# Fitting a minibinder to a nonpolar patch with a charged rim

This site poses a mixed chemical problem. Its helical surface is rich in alanine and other nonpolar residues, with acidic and basic side chains around the edge. A binder has to cover the greasy part while leaving those charges in contact with water or a suitable partner.

The target is the putative (5-formylfuran-3-yl)methyl phosphate synthase of Methylorubrum extorquens, and the design is an 81-residue minibinder.

Target sequence: MSDIVSISSARPRLLVSVRGPDEALTALRAGADLIDAKDPERGALGALPPETVRAIVAGVGGRAVTSAVAGDGTGREIAAAIATIAATGVDFIKIAVGGADDAALAEAAAQAPGRVIGVLFAEDDVAEDGPARLAAAGFVGAMIDTRGKSGTTLTSLMAAPQLAAFVAGCRTHGLMSGLAGSLGLGDIPVLARLDPDYLGFRGGLCRASDRRQALDGARVAQAVEAMRAGPRADAA

Starting binder sequence: SDEDVQALIELINKLMDQAQDLVRSGNPEEATKLIEIIQFLIEYADWLAEKGDPELAEKLLELIDRAVEILTELQDALSKQ

Predicted structure:
């Protein structure tokens, strides 16, 4: 009766944060859409060494989109970090943007034009105009993540309307949108309804739900399945 | 709270205006995505109306009635694009 809905255009993609090429292959084989290079032992936005990021990029071999964290440094330090990570060949570069003025945002985005994603932390006051400011500065995307690792989750820190406003703001300003922050499989059905470009995971996909443990390919596959199922329940 | 309810009303109204603009300008894919977010917020508003005091619930129910009417018109318009 009704014709086909495009699978790739209607649902969020799965981003999986990995700490090396072995985990990148695990995530890739299980069906992750984006492979994100991030050090779980170095704070909320821990950068991996550039040689490790290059190994991840090589291991993925163009079979998935790649991103890497450049860090949460300031001024010249973050600009240098962006340039270093940009040279590894990742598709997108993520930086923390809290507290930066418009000139600092523009300078950061200019280090890798069209490739920089701004990370806003749910624990901070996420400004309503955050997407507009990042777009004006030349960012390609924005995401919300959590800073703390004390079991506090995205959905415990931000109400559903705040998350909806963020995703809608990103769409209005032509930004890729991401939601992350100690997410588990149970968060996917609700957050998928907001239709961000991606949902980001690590801890919930690791053994024992511990981000410092190894990535579990079976859990990644479960997340892939959950992402495929949620937005496609529109046949009725 | 009163402030949370008012913020939700303003958000839903803003997004409905944007969806109407997208339909009018011939952007059906983006309009559809925005309508899905508005539908989610309407469900949230309905849930909140069940939990709120009578005055806040009345404001939310009035918004919900108007939003459903507008979304129906937008979805009809989209079916023709």
């Amino acid at each position: 009766m009704s014709d086909i809905v495009s699978i790739s255009s209607a649902r969020p993609r799965l981003l999986v944060s990995v700490r090396g090429p072995d985990e990148a292959l695990t995530a890739l084989r299980a069906g992750a859409d984006l492979i994100d290079a991030k050090d779980p032992e170095r704070g909320a936005l821990g950068a991996l060494p550039p040689e490790t990021v290059r190994a991840i990029v090589a291991g993925v071999g163009g079979r998935a989109v790649t991103s890497a964290v450049a860090g949460d440094g300031t001024g010249r330090e973050i600009a240098a970090a962006i340039a270093t990570i940009a040279a590894t060949g990742v598709d997108f570069i993520k930086i923390a943007v809290g507290g930066a003025d418009d000139a600092a945002l523009a300078e950061a985005a200019a280090q890798a034009p069209g490739r920089v994603i701004g990370v806003l932390f749910a624990e901070d006051d996420v400004a309503e105009d955050g997407p507009a400011r990042l777009a004006a500065a030349g960012f390609v995307g924005a995401m919300i993540d959590t800073r703390g690792k004390s079991g506090t989750t995205l959905t415990s820190l931000m109400a559903a309307p705040q998350l909806a406003a963020f995703v809608a703001g990103c769409r209005t300003h032509g930004l890729m949108s991401g939601l992350a922050g100690s997410l588990g499989l149970g968060d996917i059905p609700v957050l998928a309804r907001l239709d961000p470009d991606y949902l980001g995971f690590r801890g919930g996909l690791c053994r024992a739900s511990d981000r410092r443990q190894a990535l579990d390919g079976a859990r990644v596959a479960q997340a892939v399945e959950a992402m495929r199922a949620g937005p496609r329940a529109d046949a009725a | 709270s009163d402030e949370d309810v008012q913020a939700l009303i303003e958000l839903i109204n803003k997004l409905m205006d944007q969806a109407q603009d997208l339909v009018r300008s011939g952007n059906p894919e983006e309009a559809t995505k925005l309508i899905e977010i508005i539908q989610f917020l309407i469900e949230y508003a309905d849930w909140l109306a069940e939990k709120g005091d009578p005055e806040l619930a009345e404001k939310l129910l009035e918004l919900i009635d108007r939003a459903v009417e507008i979304l129906t018109e937008l979805q009809d318009a989209l079916s023709k694009q």

All structures and binding outcomes here are computer predictions, not measurements. Each step makes one edit to the parent sequence, meaning the best binder so far.

## 1. Lys33Met

What does Lys33Met, in the binder's second helix, do to the interaction with the target?

Result: It loosens the predicted interaction, and the parent sequence stands. Binder Lys33 lies against target Arg171, placing two positive charges close together. Methionine removes that pairing while touching target Arg171 and Arg11, and new contacts appear elsewhere. The loss despite these gains suggests that a nonpolar side chain suits this charged edge poorly.

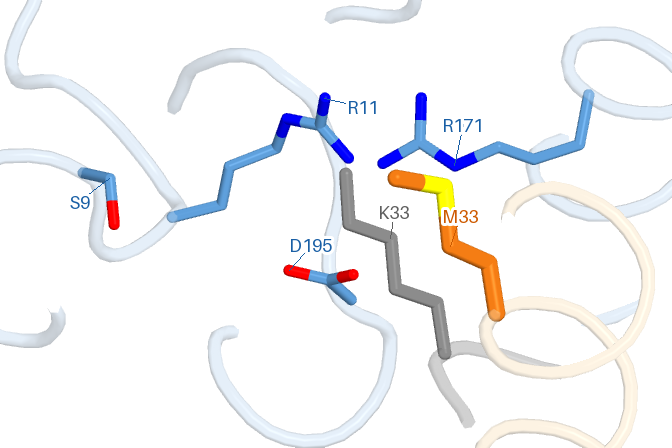
Lys33Met near target Arg11, Arg171 and Asp195, with the old side chain gray, the new one orange and target residues blue. Only one of the repeated predictions is pictured each time, with dashes for its possible hydrogen bonds; the description keeps to bonds found in a majority of the models.

## 2. Lys33Gln

Does Lys33Gln make this design a weaker binder?

Result: No, predicted binding is about the same, and the edit is not kept. Glutamine replaces the like-charge pairing with a hydrogen bond to target Arg171, while binder Leu34 and Trp47 gain contacts. A polar side chain seems better tolerated than methionine, but removing the repulsion brings no net benefit.

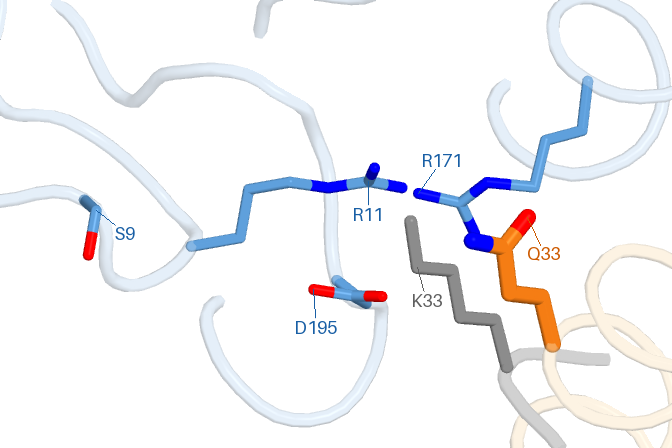
Lys33Gln with target Ser9, Arg11, Arg171 and Asp195.

## 3. Leu41Glu

How does Leu41Glu stack up against the parent sequence?

Result: Far behind it in predicted binding, so leucine stays. From the second helix, binder Leu41 rests on target Pro161 and Ala164. With glutamate, the binder cannot be placed reliably. The likely cause is the cost of stripping water from a carboxylate to set it against nonpolar residues.

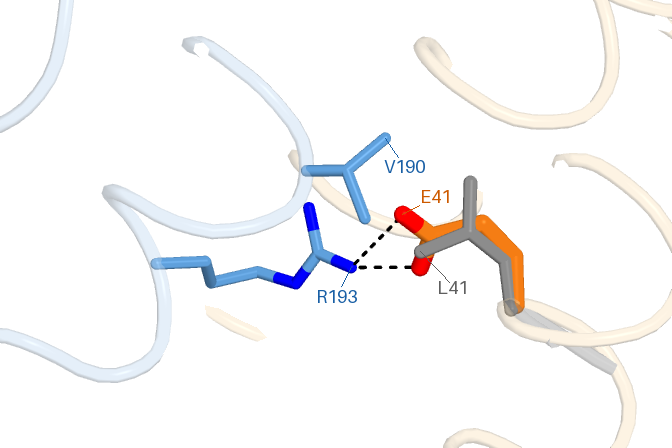
Leu41Glu with target Val190 and Arg193, the old binder overlaid on the new pose.

## 4. Lys33Arg

What would you expect Lys33Arg to do to binding strength, if anything?

Result: It is predicted to strengthen binding slightly, and it enters the parent sequence. Like lysine, arginine lies against the positive target Arg171, but it adds salt bridges to target Asp195 and Asp197. Its broad guanidinium group plausibly reaches these acids well enough to offset some of the repulsion.

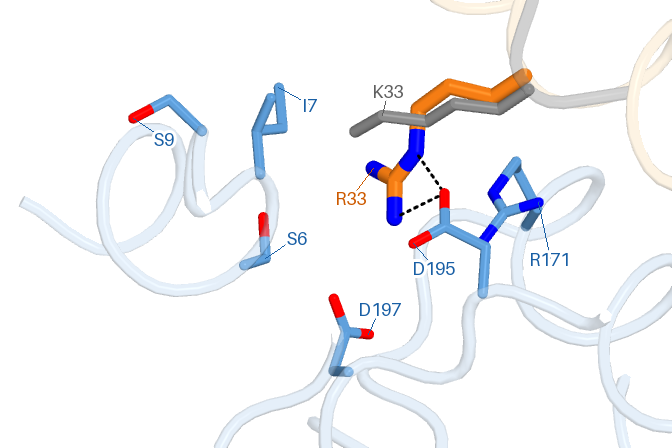
Lys33Arg with target Arg171, Asp195 and Asp197.

## 5. Ile37Phe

What effect does Ile37Phe have on the interaction?

Result: It greatly loosens the modelled interaction and is dropped. Binder Ile37, on the second helix, sits among target Ala164, Val167, Ala168 and Leu194. The phenylalanine variant has no dependable docked structure. Both residues are hydrophobic, so the ring is probably too bulky for this space.

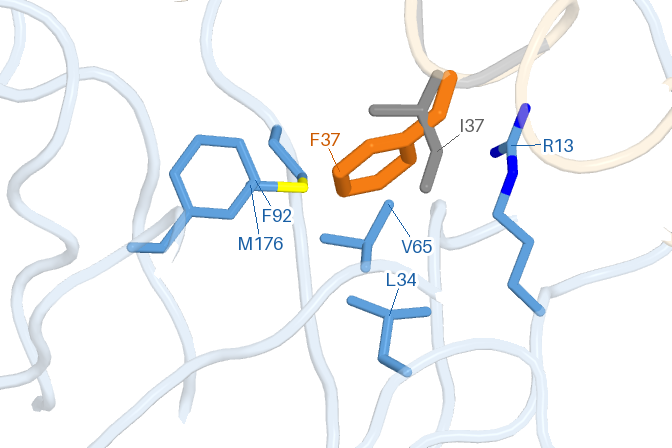
Ile37Phe with target Arg13, Leu34, Val65, Phe92 and Met176, the old binder overlaid on the new pose.

## 6. Ile37Arg

Does Ile37Arg weaken binding?

Result: Yes, predicted binding is weaker, and the parent sequence is unchanged. The binder adopts a different pose, in which arginine leaves isoleucine's nonpolar partners, touches target Gly186 and Val190, and forms a salt bridge with target Asp187. The shift suggests that the original seat cannot accommodate a long, charged side chain.

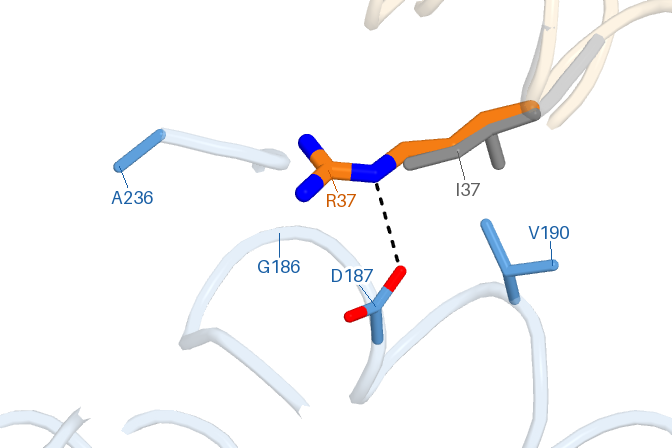
Ile37Arg with target Gly186, Asp187 and Val190, the old binder overlaid on the new pose.

## 7. Phe40Glu

How does Phe40Glu compare with the parent sequence?

Result: It falls far behind in computed binding and is set aside. Binder Phe40, on the second helix, spreads across target Ala160, Val190, Arg193 and Leu194. Glutamate leaves the binder's placement uncertain. An acid could in principle pair with that arginine, but it probably cannot replace the ring's broad nonpolar surface.

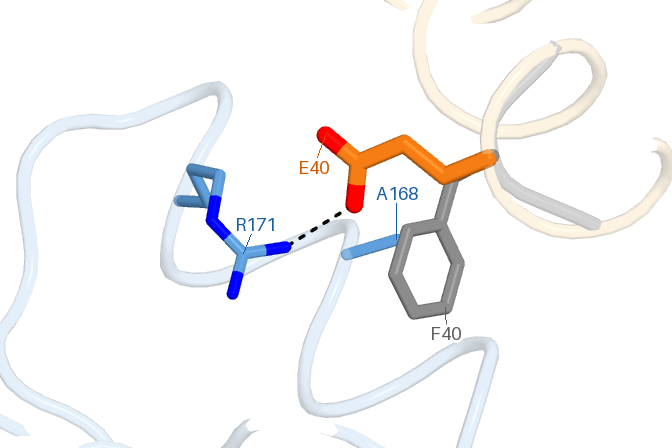
Phe40Glu with target Ala168 and Arg171, the old binder overlaid on the new pose.

## 8. Ile37Leu

What change in binding, if any, would you expect from Ile37Leu?

Result: A large predicted gain, and the edit is carried forward. Isoleucine touches target Ala164, Val167, Ala168 and Leu194, whereas leucine settles on Leu194 in this model. Binder Arg33 loses its bridge to target Asp197, and binder Glu36 no longer sits close to the like-charged target Asp195.

These contacts do not readily explain so large a gain. Leucine branches farther from the backbone and generally favors helices more than isoleucine does, so it may let the helix seat more comfortably.

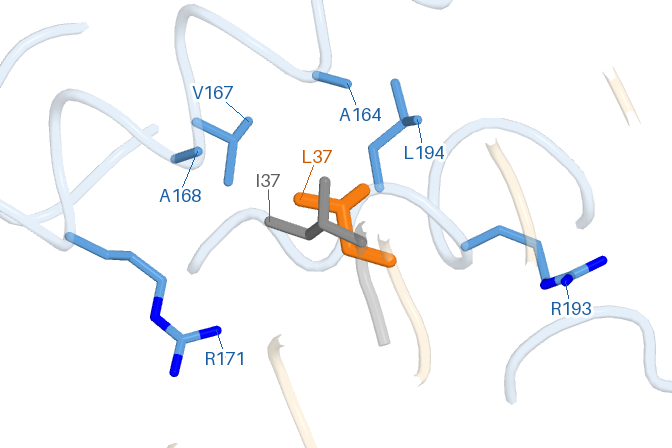
Ile37Leu with target Ala164, Val167, Ala168 and Leu194.

## 9. Glu30Tyr

What does Glu30Tyr do to the interaction?

Result: Nothing notable; the predicted interaction holds, and glutamate stays. Binder Glu30, on the second helix, only grazes target Arg171, and tyrosine merely brushes target Arg171 and Met1. Binder Glu29 gains a hydrogen bond to target Ser8, and binder Arg33 shifts its packing from target Arg171 to Asp195. Position 30 appears too peripheral to matter much.

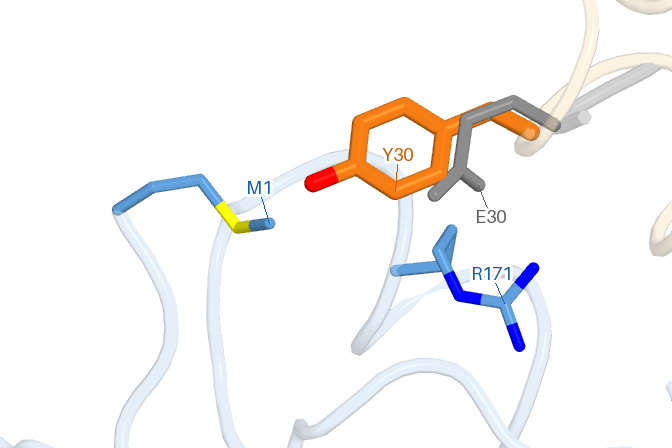
Glu30Tyr with target Met1 and Arg171.

## 10. Leu37Gln

Is the design a weaker binder with Leu37Gln?

Result: Yes, it is predicted to be far weaker, so leucine is retained. Binder Leu37 leans on target Leu194, while the glutamine variant yields no trustworthy pose. The two side chains are similar in size, which points to the cost of burying a polar amide.

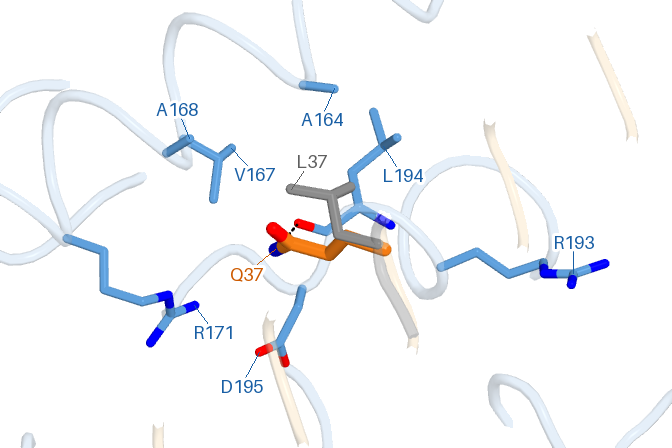
Leu37Gln with target Ala164, Val167, Ala168 and Leu194.

## 11. Ala7His

Where does Ala7His, in the binder's first helix, stand against the parent sequence?

Result: Far behind it in predicted binding, and the edit is discarded. Neither alanine nor histidine keeps a consistent contact with the target. Elsewhere, binder Arg33 regains its bridge to target Asp197, and binder Leu37 touches target Ala168. The contacts do not explain this loss.

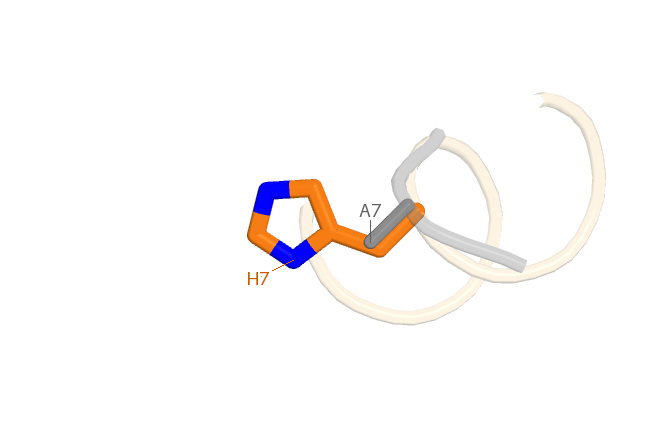
Ala7His, with no target residue close enough to be drawn.

## 12. Ala7Tyr

How would you expect Ala7Tyr to affect binding, if at all?

Result: It is predicted to strengthen binding, and it joins the parent sequence. Where alanine has no lasting contact, tyrosine lies against target Glu128, Pro161 and Gln162 and hydrogen bonds to Glu128. Its hydroxyl-tipped ring seems to span a gap that alanine and histidine leave open.

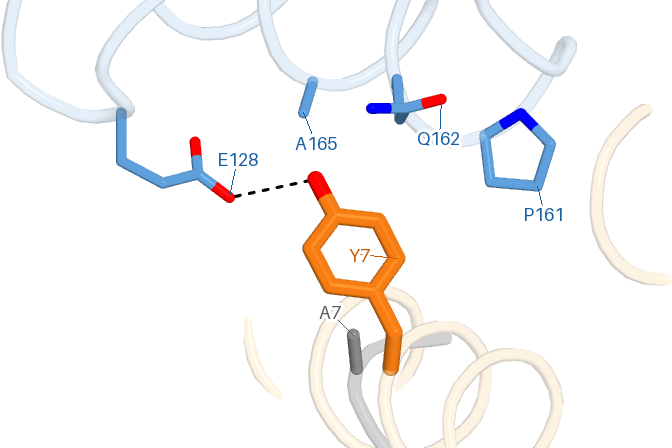
Ala7Tyr with target Glu128, Pro161, Gln162 and Ala165.

## 13. Glu43Asn

What happens to the interaction with Glu43Asn?

Result: It loosens sharply in the prediction, so glutamate remains. Binder Glu43, on the second helix, forms a salt bridge with target Arg193. With the shorter, neutral asparagine, no reliable binding arrangement emerges. The charge pair probably helps anchor this part of the helix.

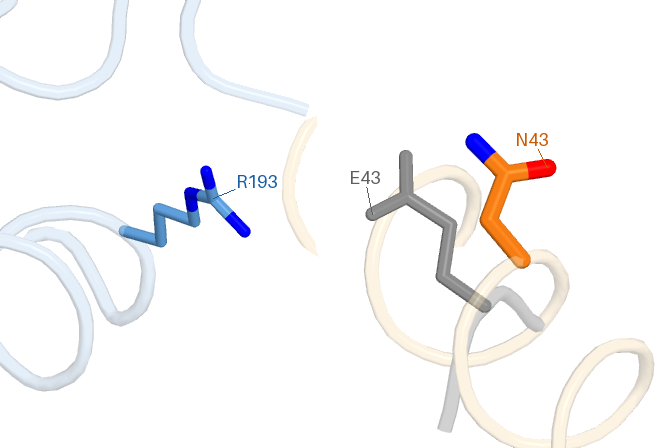
Glu43Asn with target Arg193.

## 14. Glu30Val

Does Glu30Val make for weaker binding?

Result: No, computed binding is essentially unchanged, and the parent sequence stands. Valine rests against target Arg171, which glutamate only skims. Binder Lys14 gains a salt bridge to target Glu128, and binder Leu34 touches target Ala168. However, binder Glu36 approaches the like-charged target Asp195, and binder Phe40 loses target Val190. These shifts may cancel out.

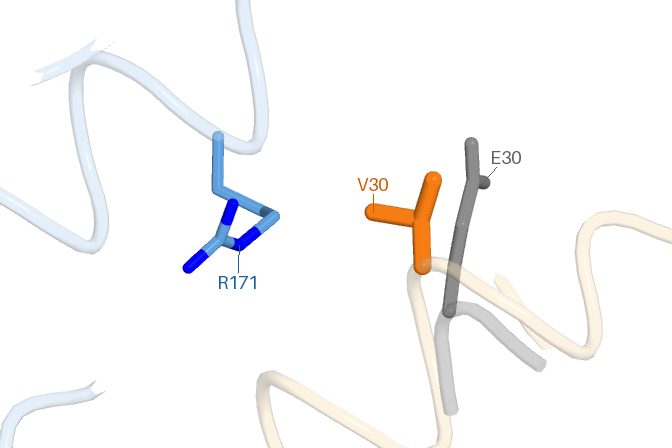
Glu30Val with target Arg171.

## The resulting design

The best design of the series is Ala7Tyr/Lys33Arg/Ile37Leu. It ranks far above the start in predicted binding, and its interface is modelled with confidence.

Final binder sequence: SDEDVQYLIELINKLMDQAQDLVRSGNPEEATRLIELIQFLIEYADWLAEKGDPELAEKLLELIDRAVEILTELQDALSKQ

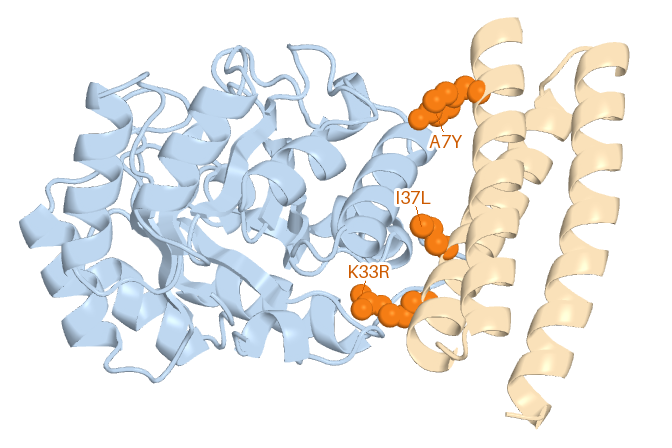
The whole final complex, with the target pale blue, the binder pale orange and the Ala7Tyr/Lys33Arg/Ile37Leu side chains as orange spheres.

## What this target wants from a binder

The predictions favor a closely fitted nonpolar center. Leucine is the best residue tried at binder position 37, and in the final model it meets target Ala164, Ala168 and Leu194. Binder Phe40 and Leu41 cover the neighboring surface. Binder Leu8, Leu11, Leu15 and Tyr44 extend the packing over target Ala160, Pro161, Ala165 and Ala168, though no step tests them.

At the rim, the predictions favor matched polar partners: binder Glu43 with target Arg193, binder Tyr7 with target Glu128 and, by a small margin, binder Arg33 with target Asp195. Binder position 30 accepts glutamate, tyrosine or valine about equally.

The binder edits they disfavor are glutamate at 40 or 41, a bulky, charged or polar residue at 37, loss of the acid at 43, methionine at 33 and histidine at 7.